# Editing a nanobody against a bacterial GIY-YIG nuclease family protein

Target sequence: MTETRLEGPFRLTVDEIDSAIGAKTAGTFAIGHVDHLGRFVVQHVGRSDSDLRAQLRNKIGAEPYFKHLCFGTPKEAFEKECELFHAFQPPGNFLHPERPPGTDWKCPCCLVMSFRR

Starting nanobody sequence: ELQLVESGGGLVQAGGSLTVSCAASGFTFSLWDMGWSRQAPGKERELVAMILSSGRTNYADTVEGRFTISRDNAKNTLYLQMNSLKPEDTAMYYCVARYAMIDGYDGIVSEYWGQGTQVTVSG

The predicted pose of the binder on its target:
């Protein structure tokens, strides 16, 4: 069990994205659907280094719902994306999250076993 | 009890084709994401393909265009059609079932693996 801190689920629509995320910000998201017990089934995780709203708008139509968490820095968003990627190994995510060119950021979880190792 | 049983592996010449299957039981198959992972001797496991409960598919770059994943929810069976096989595709192929969810703030993953079926590509 992983404490995700992700807010939502919200419907993956322009109106709900803009209501949930009030400003341009770095952040981490998951998209998916809601099962018959009201639980959010994770299908894909991702991040934005600068504009989480814009990134989520690009995902409209892929899944019906999203969860998210905003961060003050893109490094925090990257580290959270790594945590979600390793925890869930989402079927929509074949590649490990990439750090921006020129950074020395490290995934906090790559020493942990995963089926993508 | 949940069971995943792979079959259809064997020896095939390079350039050839093979279909592996996974028979699933003990869970509601249509609600789970399904996939194939492979492991060659001395190498790390590699996710090959996933098919989501929605029917969407994803493939590793190394197999895209050559492999096709599919599922038959009425028969609780997952398939992997492998075309244009290369010696590098030689591996044990594992069926994987996953149900990853978040309940409130808590993430929970259920993941099960079959015993595997050997695919050997010669030439």
């Amino acid at each position: 069990m992983t404490e995700t801190r992700l807010e939502g689920p919200f419907r993956l629509t322009v109106d709900e994205i803009d209501s949930a995320i009030g400003a341009k910000t770095a952040g981490t998201f998951a998209i998916g659907h809601v099962d018959h017990l009201g639980r959010f089934v994770v299908q894909h995780v991702g991040r934005s280094d600068s504009d989480l709203r814009a990134q989520l708008r690009n995902k409209i139509g892929a899944e019906p719902y999203f969860k998210h968490l905003c961060f003050g820095t893109p490094k925090e968003a990257f580290e959270k994306e790594c945590e979600l990627f390793h925890a869930f190994q989402p079927p929509g995510n074949f590649l490990h999250p990439e750090r921006p060119p020129g950074t020395d950021w490290k995934c906090p979880c790559c020493l942990v076993m995963s089926f993508r190792r | 009890e949940l069971q995943l049983v792979e079959s259809g592996g064997g020896l095939v010449q390079a350039g050839g084709s093979l279909t592996v299957s996974c028979a699933a039981s003990g869970f509601t198959f249509s609600l789970w994401d399904m996939g194939w992972s492979r492991q060659a001797p001395g190498k790390e496991r590699e996710l090959v393909a996933m098919i989501l409960s929605s029917g969407r598919t994803n493939y590793a770059d190394t197999v895209e265009g050559r492999f096709t994943i599919s599922r038959d929810n009425a028969k609780n069976t997952l398939y992997l059609q492998m075309n244009s096989l290369k010696p590098e595709d030689t591996a044990m192929y594992y069926c994987v079932a996953r149900y990853a969810m978040i309940d409130g703030y808590d993430g929970i993953v259920s993941e099960y693996w079959g015993q595997g079926t050997q695919v050997t590509v010669s030439g």

The site on this GIY-YIG nuclease family protein included its N-terminal loop, the strand from Arg39 to Gln43 with nearby Asp35 and Lys67, and a stretch running from Phe88, in a helix, into the loop bearing Pro91 and Phe94. The binder's CDR3 paired its backbone with the strand and the N-terminal loop and also reached target Phe88. Residues from CDR1, CDR2 and the framework gathered around target Pro91 and Phe94.

All structures and outcomes were computed, so every change in binding is a prediction and not a measurement. Residues are numbered sequentially along each chain, without an antibody numbering scheme. Each trial edited the best binder so far, called the parent, and was compared with it.

## Trial 1: tyrosine in place of Gly104

Tyrosine in place of Gly104, in the binder's CDR3, was far inferior by the score. The glycine backbone had formed a hydrogen bond with target Lys67. With the large aromatic side chain added, the variant could not be placed reliably on the target, so there were no trustworthy new contacts to explain the decline. The starting design remained the parent.

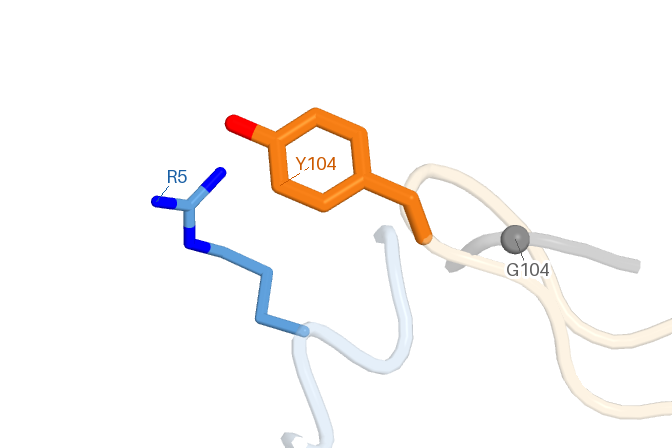
Tyrosine in place of binder Gly104 near target Arg5, with the old residue in gray, the new side chain in orange and the target in blue. Each close-up shows one of several predicted models, with close polar atoms joined by dashes; some don't hold up in repeat predictions, and the text doesn't count them.

## Trial 2: proline in place of Gly107

With proline in place of Gly107 in CDR3, the modelled interface deteriorated sharply. The glycine had made a main-chain hydrogen bond with the backbone of target Thr2, whereas the variant's position was uncertain. Proline restricts backbone angles and has no amide hydrogen, either of which might have disrupted pairing with the target's N-terminal loop. The edit was dropped.

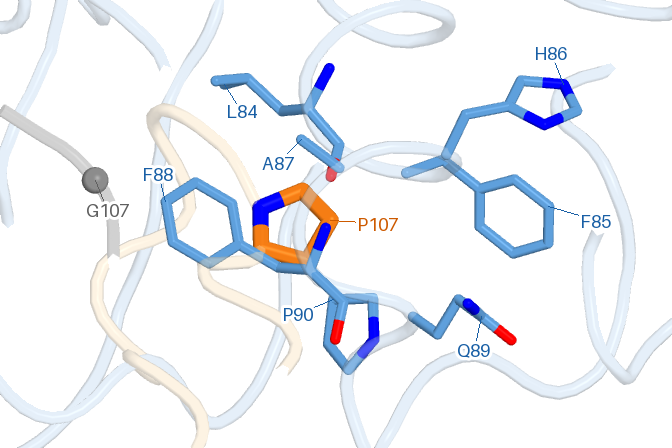
Proline in place of binder Gly107, laid onto the parent's pose, with target residues Leu84 through Pro90.

## Trial 3: isoleucine in place of Gly104

Isoleucine in place of Gly104 gave a design that scored far below the parent. No dependable binding arrangement emerged, leaving the fate of the backbone hydrogen bond to target Lys67 unknown. A branched side chain allows the backbone less freedom than glycine does, but the contacts could not show whether that mattered here. Glycine was kept.

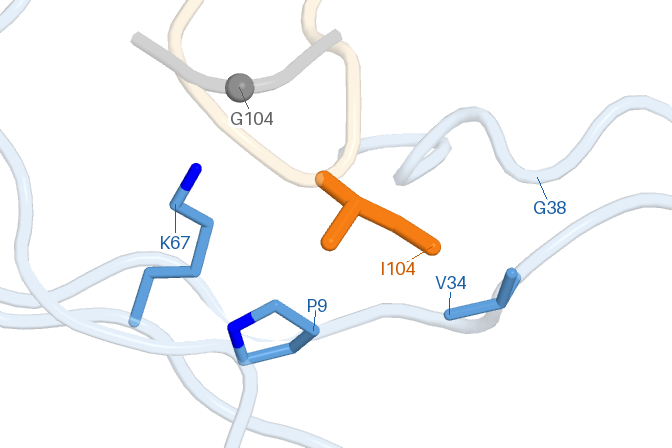
Isoleucine in place of binder Gly104, with target Pro9, Val34, Gly38 and Lys67.

## Trial 4: glutamine in place of Gly104

Glutamine in place of Gly104 was also greatly inferior by the score. Where glycine had bonded to target Lys67, this flexible polar residue left the complex poorly defined. Aromatic, aliphatic and polar replacements had fared alike, suggesting that this parent was sensitive to change at the position, whatever the chemistry. It went forward unedited.

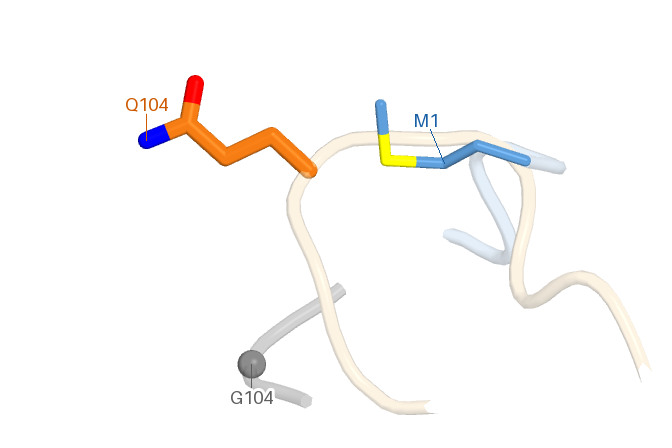
Glutamine in place of binder Gly104, superimposed on the parent's pose, with target Met1.

## Trial 5: methionine in place of Tyr99

The modelled interface deteriorated with methionine in place of Tyr99 in CDR3. Tyrosine had hydrogen-bonded to target Asp35 while lying against both that residue and Val41. The variant's placement was too uncertain for its contacts to be read. Methionine offers hydrophobic bulk without a ring or hydroxyl, so it probably matched this partly polar, partly nonpolar patch less well. Tyrosine stayed.

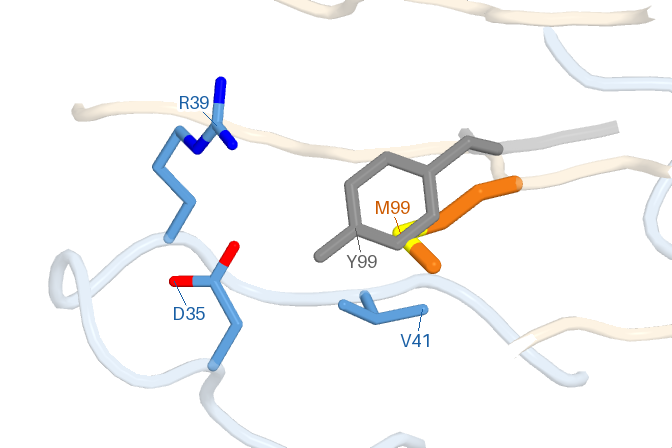
Methionine in place of binder Tyr99, with target Asp35, Arg39 and Val41.

## Trial 6: serine in place of Leu52

Serine in place of Leu52, in CDR2, was far superior by the score. Leucine had contacted target Gln43 and Pro91, and serine kept only the contact with Pro91. Elsewhere, binder Tyr99 no longer rested against target Asp35, although their hydrogen bond survived.

No added contact accounted for the gain. One inference is that leucine had crowded the polar surroundings of target Gln43, which a small hydroxyl side chain suited better. The Ser52 design became the parent.

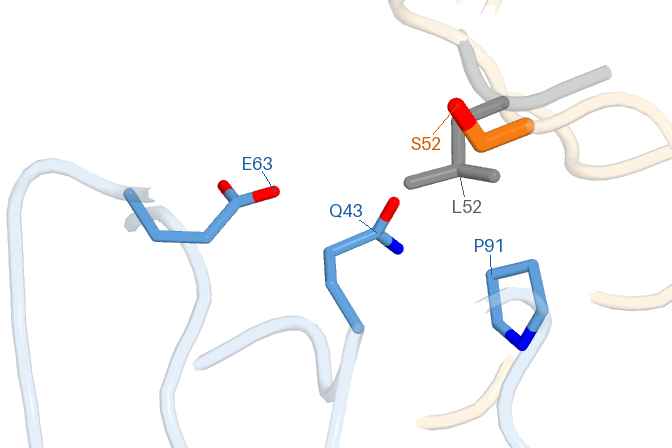
Serine in place of binder Leu52, with target Gln43, Glu63 and Pro91.

## Trial 7: glutamine in place of Tyr99

Putting glutamine in place of Tyr99 caused a large deterioration in the modelled interface. The tyrosine had supplied a hydrogen bond to target Asp35 and a nonpolar contact with Val41, while glutamine made no consistent contact with the target. An amide can donate hydrogen bonds, so that ability was apparently insufficient without the reach and surface of the ring. The edit was discarded.

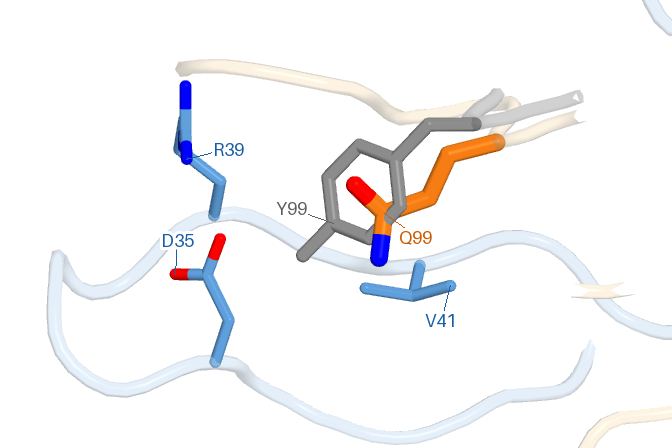
Glutamine in place of binder Tyr99, with target Asp35, Arg39 and Val41.

## Trial 8: leucine in place of Met101 and tryptophan in place of Ile102

Leucine in place of Met101, together with tryptophan in place of Ile102, made a far inferior design by the score. In the parent's CDR3, Met101 lay along target Arg39. Ile102 nestled among target Thr4, Phe40, Val42, Lys67 and Phe88, with its backbone bonded to that of Phe40.

The variant had no reliable docking position. Tryptophan may have been too large for the pocket, but the trial could not separate the two edits. Neither was carried forward.

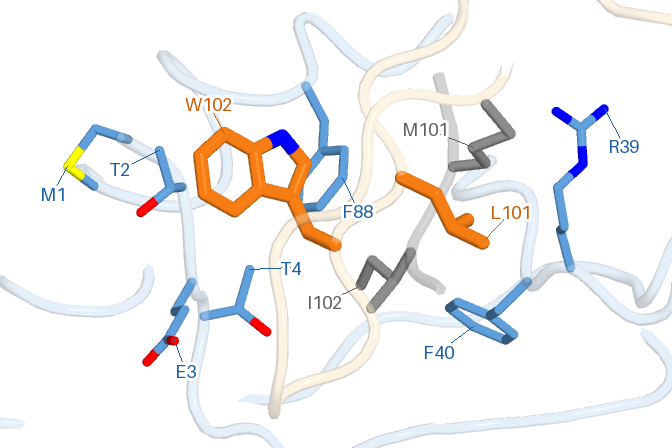
Leucine in place of binder Met101 and tryptophan in place of Ile102, with target Met1 through Thr4, Arg39, Phe40 and Phe88.

## Trial 9: isoleucine in place of Val109

With isoleucine in place of Val109 in CDR3, the modelled interface deteriorated greatly. Valine had touched target Phe88, and isoleucine kept that contact while also reaching Ala87. These contacts did not explain so large a loss, though the extra carbon may have crowded the target helix. The parent kept valine.

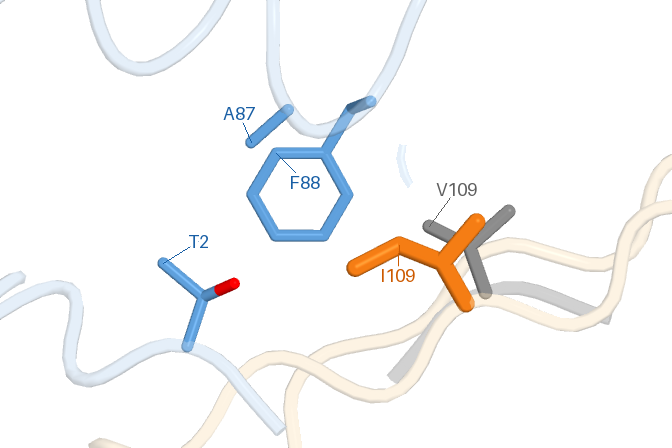
Isoleucine in place of binder Val109, with target Thr2, Ala87 and Phe88.

## Trial 10: lysine in place of Arg98

Lysine in place of Arg98, near the start of CDR3, improved the modelled interface. In the parent, arginine had hydrogen-bonded to the backbone of target Phe88 and leaned against Gln89. Lysine bonded to the backbones of both.

The charge was unchanged, so the compact ammonium group may simply have fitted the carbonyls at the helix end better. This reading was tentative, since arginine had reached both backbones in the starting design. Lys98 joined Ser52 in the new parent.

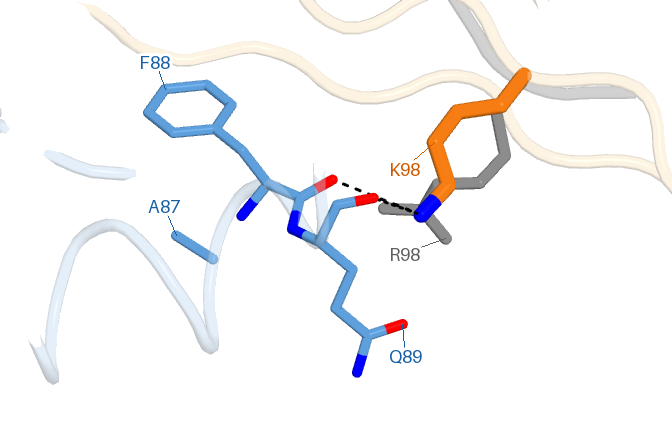
Lysine in place of binder Arg98, with target Ala87, Phe88 and Gln89.

## Trial 11: aspartate in place of Tyr105

Aspartate in place of Tyr105 in CDR3 left the score essentially unchanged. Tyrosine had lain across target Arg5, Leu6 and Glu7 and hydrogen-bonded to Glu7. Aspartate gave up those contacts and brought its negative charge near target Glu3. The bond from binder Gly104 to target Lys67 also disappeared.

The backbone hydrogen bonding to target Thr4 persisted, suggesting that the main chain mattered more here than the side chain. With no gain, the edit was not adopted.

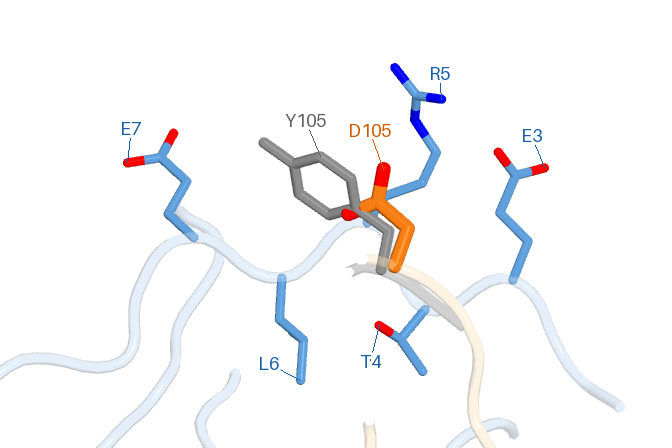
Aspartate in place of binder Tyr105, with target residues Glu3 through Glu7.

## Trial 12: arginine in place of Tyr99

Arginine in place of Tyr99 was inferior by the score. It exchanged tyrosine's hydrogen bond to target Asp35 for a salt bridge, but sat close to the positive charge of target Arg39. The position also lost its contact with target Val41, which binder Met101 now touched. Repulsion and the missing ring plausibly outweighed the salt bridge, and the parent was retained.

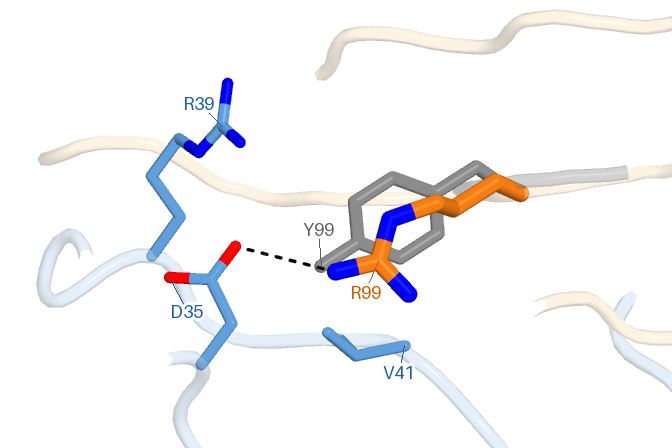
Arginine in place of binder Tyr99, with target Asp35, Arg39 and Val41.

## Trial 13: lysine in place of Tyr99

The modelled interface deteriorated severely with lysine in place of Tyr99. Lysine also approached target Arg39, but it formed no salt bridge and kept neither of tyrosine's contacts with target Asp35 and Val41. Binder Met101 again picked up Val41. Lysine appeared to bear the same electrostatic cost as arginine without the compensation, and it was set aside.

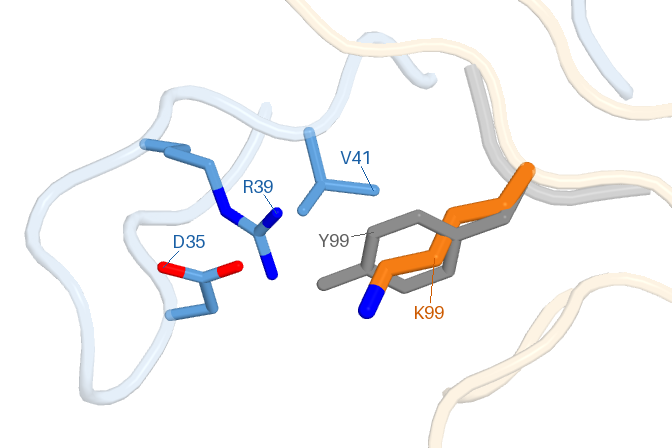
Lysine in place of binder Tyr99, with target Asp35, Arg39 and Val41.

## Trial 14: leucine in place of Ile102

Leucine in place of Ile102 proved far inferior by the score. Like isoleucine, it contacted target Thr4, Phe40, Val42, Lys67 and Phe88 and paired with the Phe40 backbone. Farther along the loop, binder Tyr105 lost its hydrogen bond and packing with target Glu7.

Those Glu7 contacts had been lost without penalty in trial 11, so they were an unlikely explanation. The pocket may instead have been sensitive to where the side chain branched. Isoleucine remained.

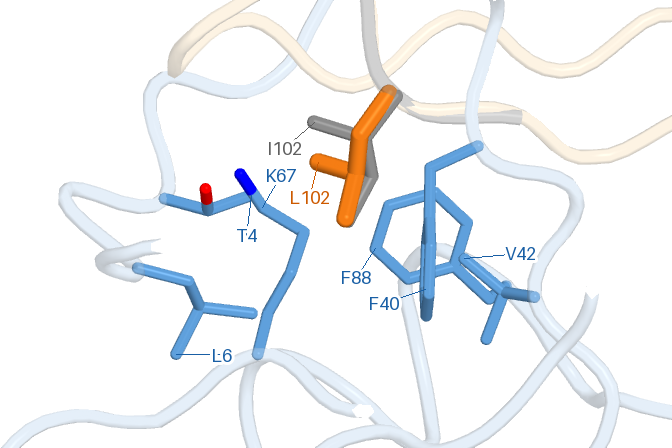
Leucine in place of binder Ile102, with target Thr4, Leu6, Phe40, Val42, Lys67 and Phe88.

## Trial 15: tyrosine in place of Ser53 and valine in place of Met101

Tyrosine in place of Ser53 in CDR2, combined with valine in place of Met101 in CDR3, was superior by the score. Serine had only grazed target His33. Tyrosine hydrogen-bonded to target His33 and Glu63 and settled against His33 and Gln43. Valine kept methionine's contact with target Arg39 and added Phe40 and Val41.

The tyrosine may have spanned a gap that serine could not, while valine's preference for extended backbones may have suited the strand pairing. Neither was tested alone, so the gain belonged to the pair, and both entered the parent.

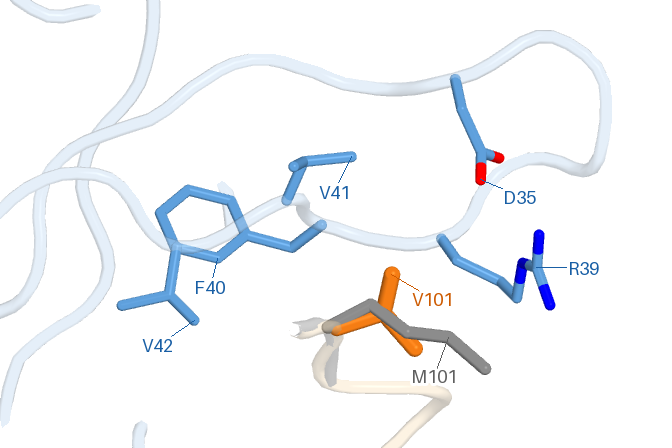
Valine in place of binder Met101, with target Asp35 and Arg39 through Val42.

## Trial 16: leucine in place of Asn58

With leucine in place of Asn58 in CDR2, the design scored about level with the parent. Asparagine had hydrogen-bonded to the backbone of target Pro91 and touched Phe94. Leucine lost the bond but spread over target Gly92, Asn93 and Phe94, so broader packing may have offset the polar loss. Asparagine was kept.

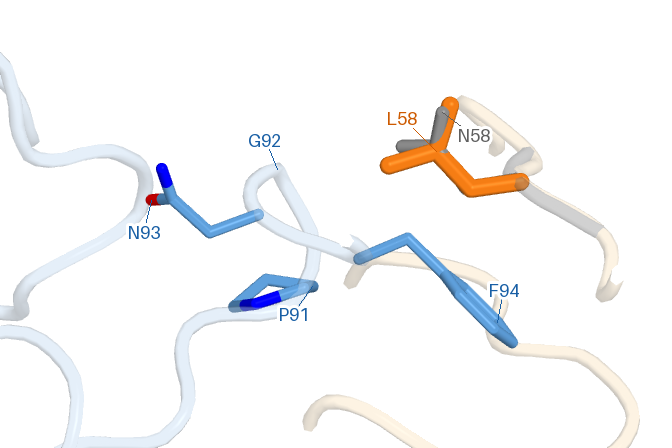
Leucine in place of binder Asn58, with target residues Pro91 through Phe94.

## Trial 17: isoleucine in place of Gly104

Isoleucine in place of Gly104, now made on the current parent, had no appreciable effect on the score. Here glycine was only marginally in contact with target Lys67, whereas the isoleucine backbone hydrogen-bonded to it.

The same edit had been very costly in trial 3, so glycine was not an absolute requirement. The intervening edits may have settled the modelled complex enough to tolerate a side chain. The parent stayed as it was.

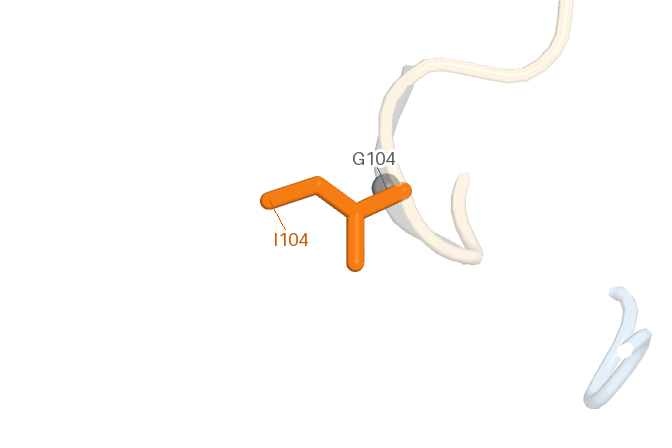
Isoleucine in place of binder Gly104, with no target residue near enough to be drawn.

## The final design

The best design was the one from trial 15. It carried serine in place of Leu52, tyrosine in place of Ser53, lysine in place of Arg98 and valine in place of Met101. It was far superior to the start by the score, and its interface was predicted with confidence.

Final nanobody sequence: ELQLVESGGGLVQAGGSLTVSCAASGFTFSLWDMGWSRQAPGKERELVAMISYSGRTNYADTVEGRFTISRDNAKNTLYLQMNSLKPEDTAMYYCVAKYAVIDGYDGIVSEYWGQGTQVTVSG

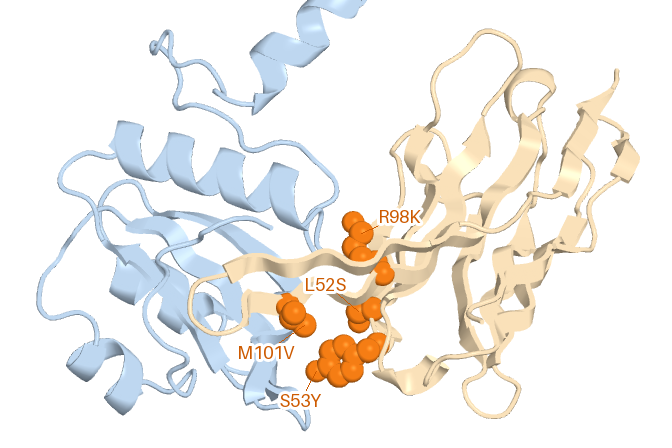
The whole final complex, with the target in pale blue, the binder in pale orange and the side chains that differ from the start as orange spheres.

## What the predictions favored against this target

The predictions favored a CDR3 whose backbone paired with the target: binder Ala100 and Ile102 with target Val42 and Phe40, and binder Tyr105 and Gly107 with target Thr4 and Thr2. Around target Phe88, they preferred isoleucine at binder position 102 and valine at 109, with lysine at 98 addressing the backbone. Tyrosine at 99, joining target Asp35 and Val41, outscored every replacement tried.

In CDR2, they favored a small polar residue at 52 beside target Pro91. Tyrosine at 53, reaching target His33 and Glu63, was favored jointly with valine at 101. Binder positions 58 and 105 each tolerated a quite different side chain, while 104 tolerated one only in the later parent.

The modelled results argued against proline at binder position 107, positive charge at 99 next to target Arg39, and even modest changes in hydrophobic shape at 102 or 109.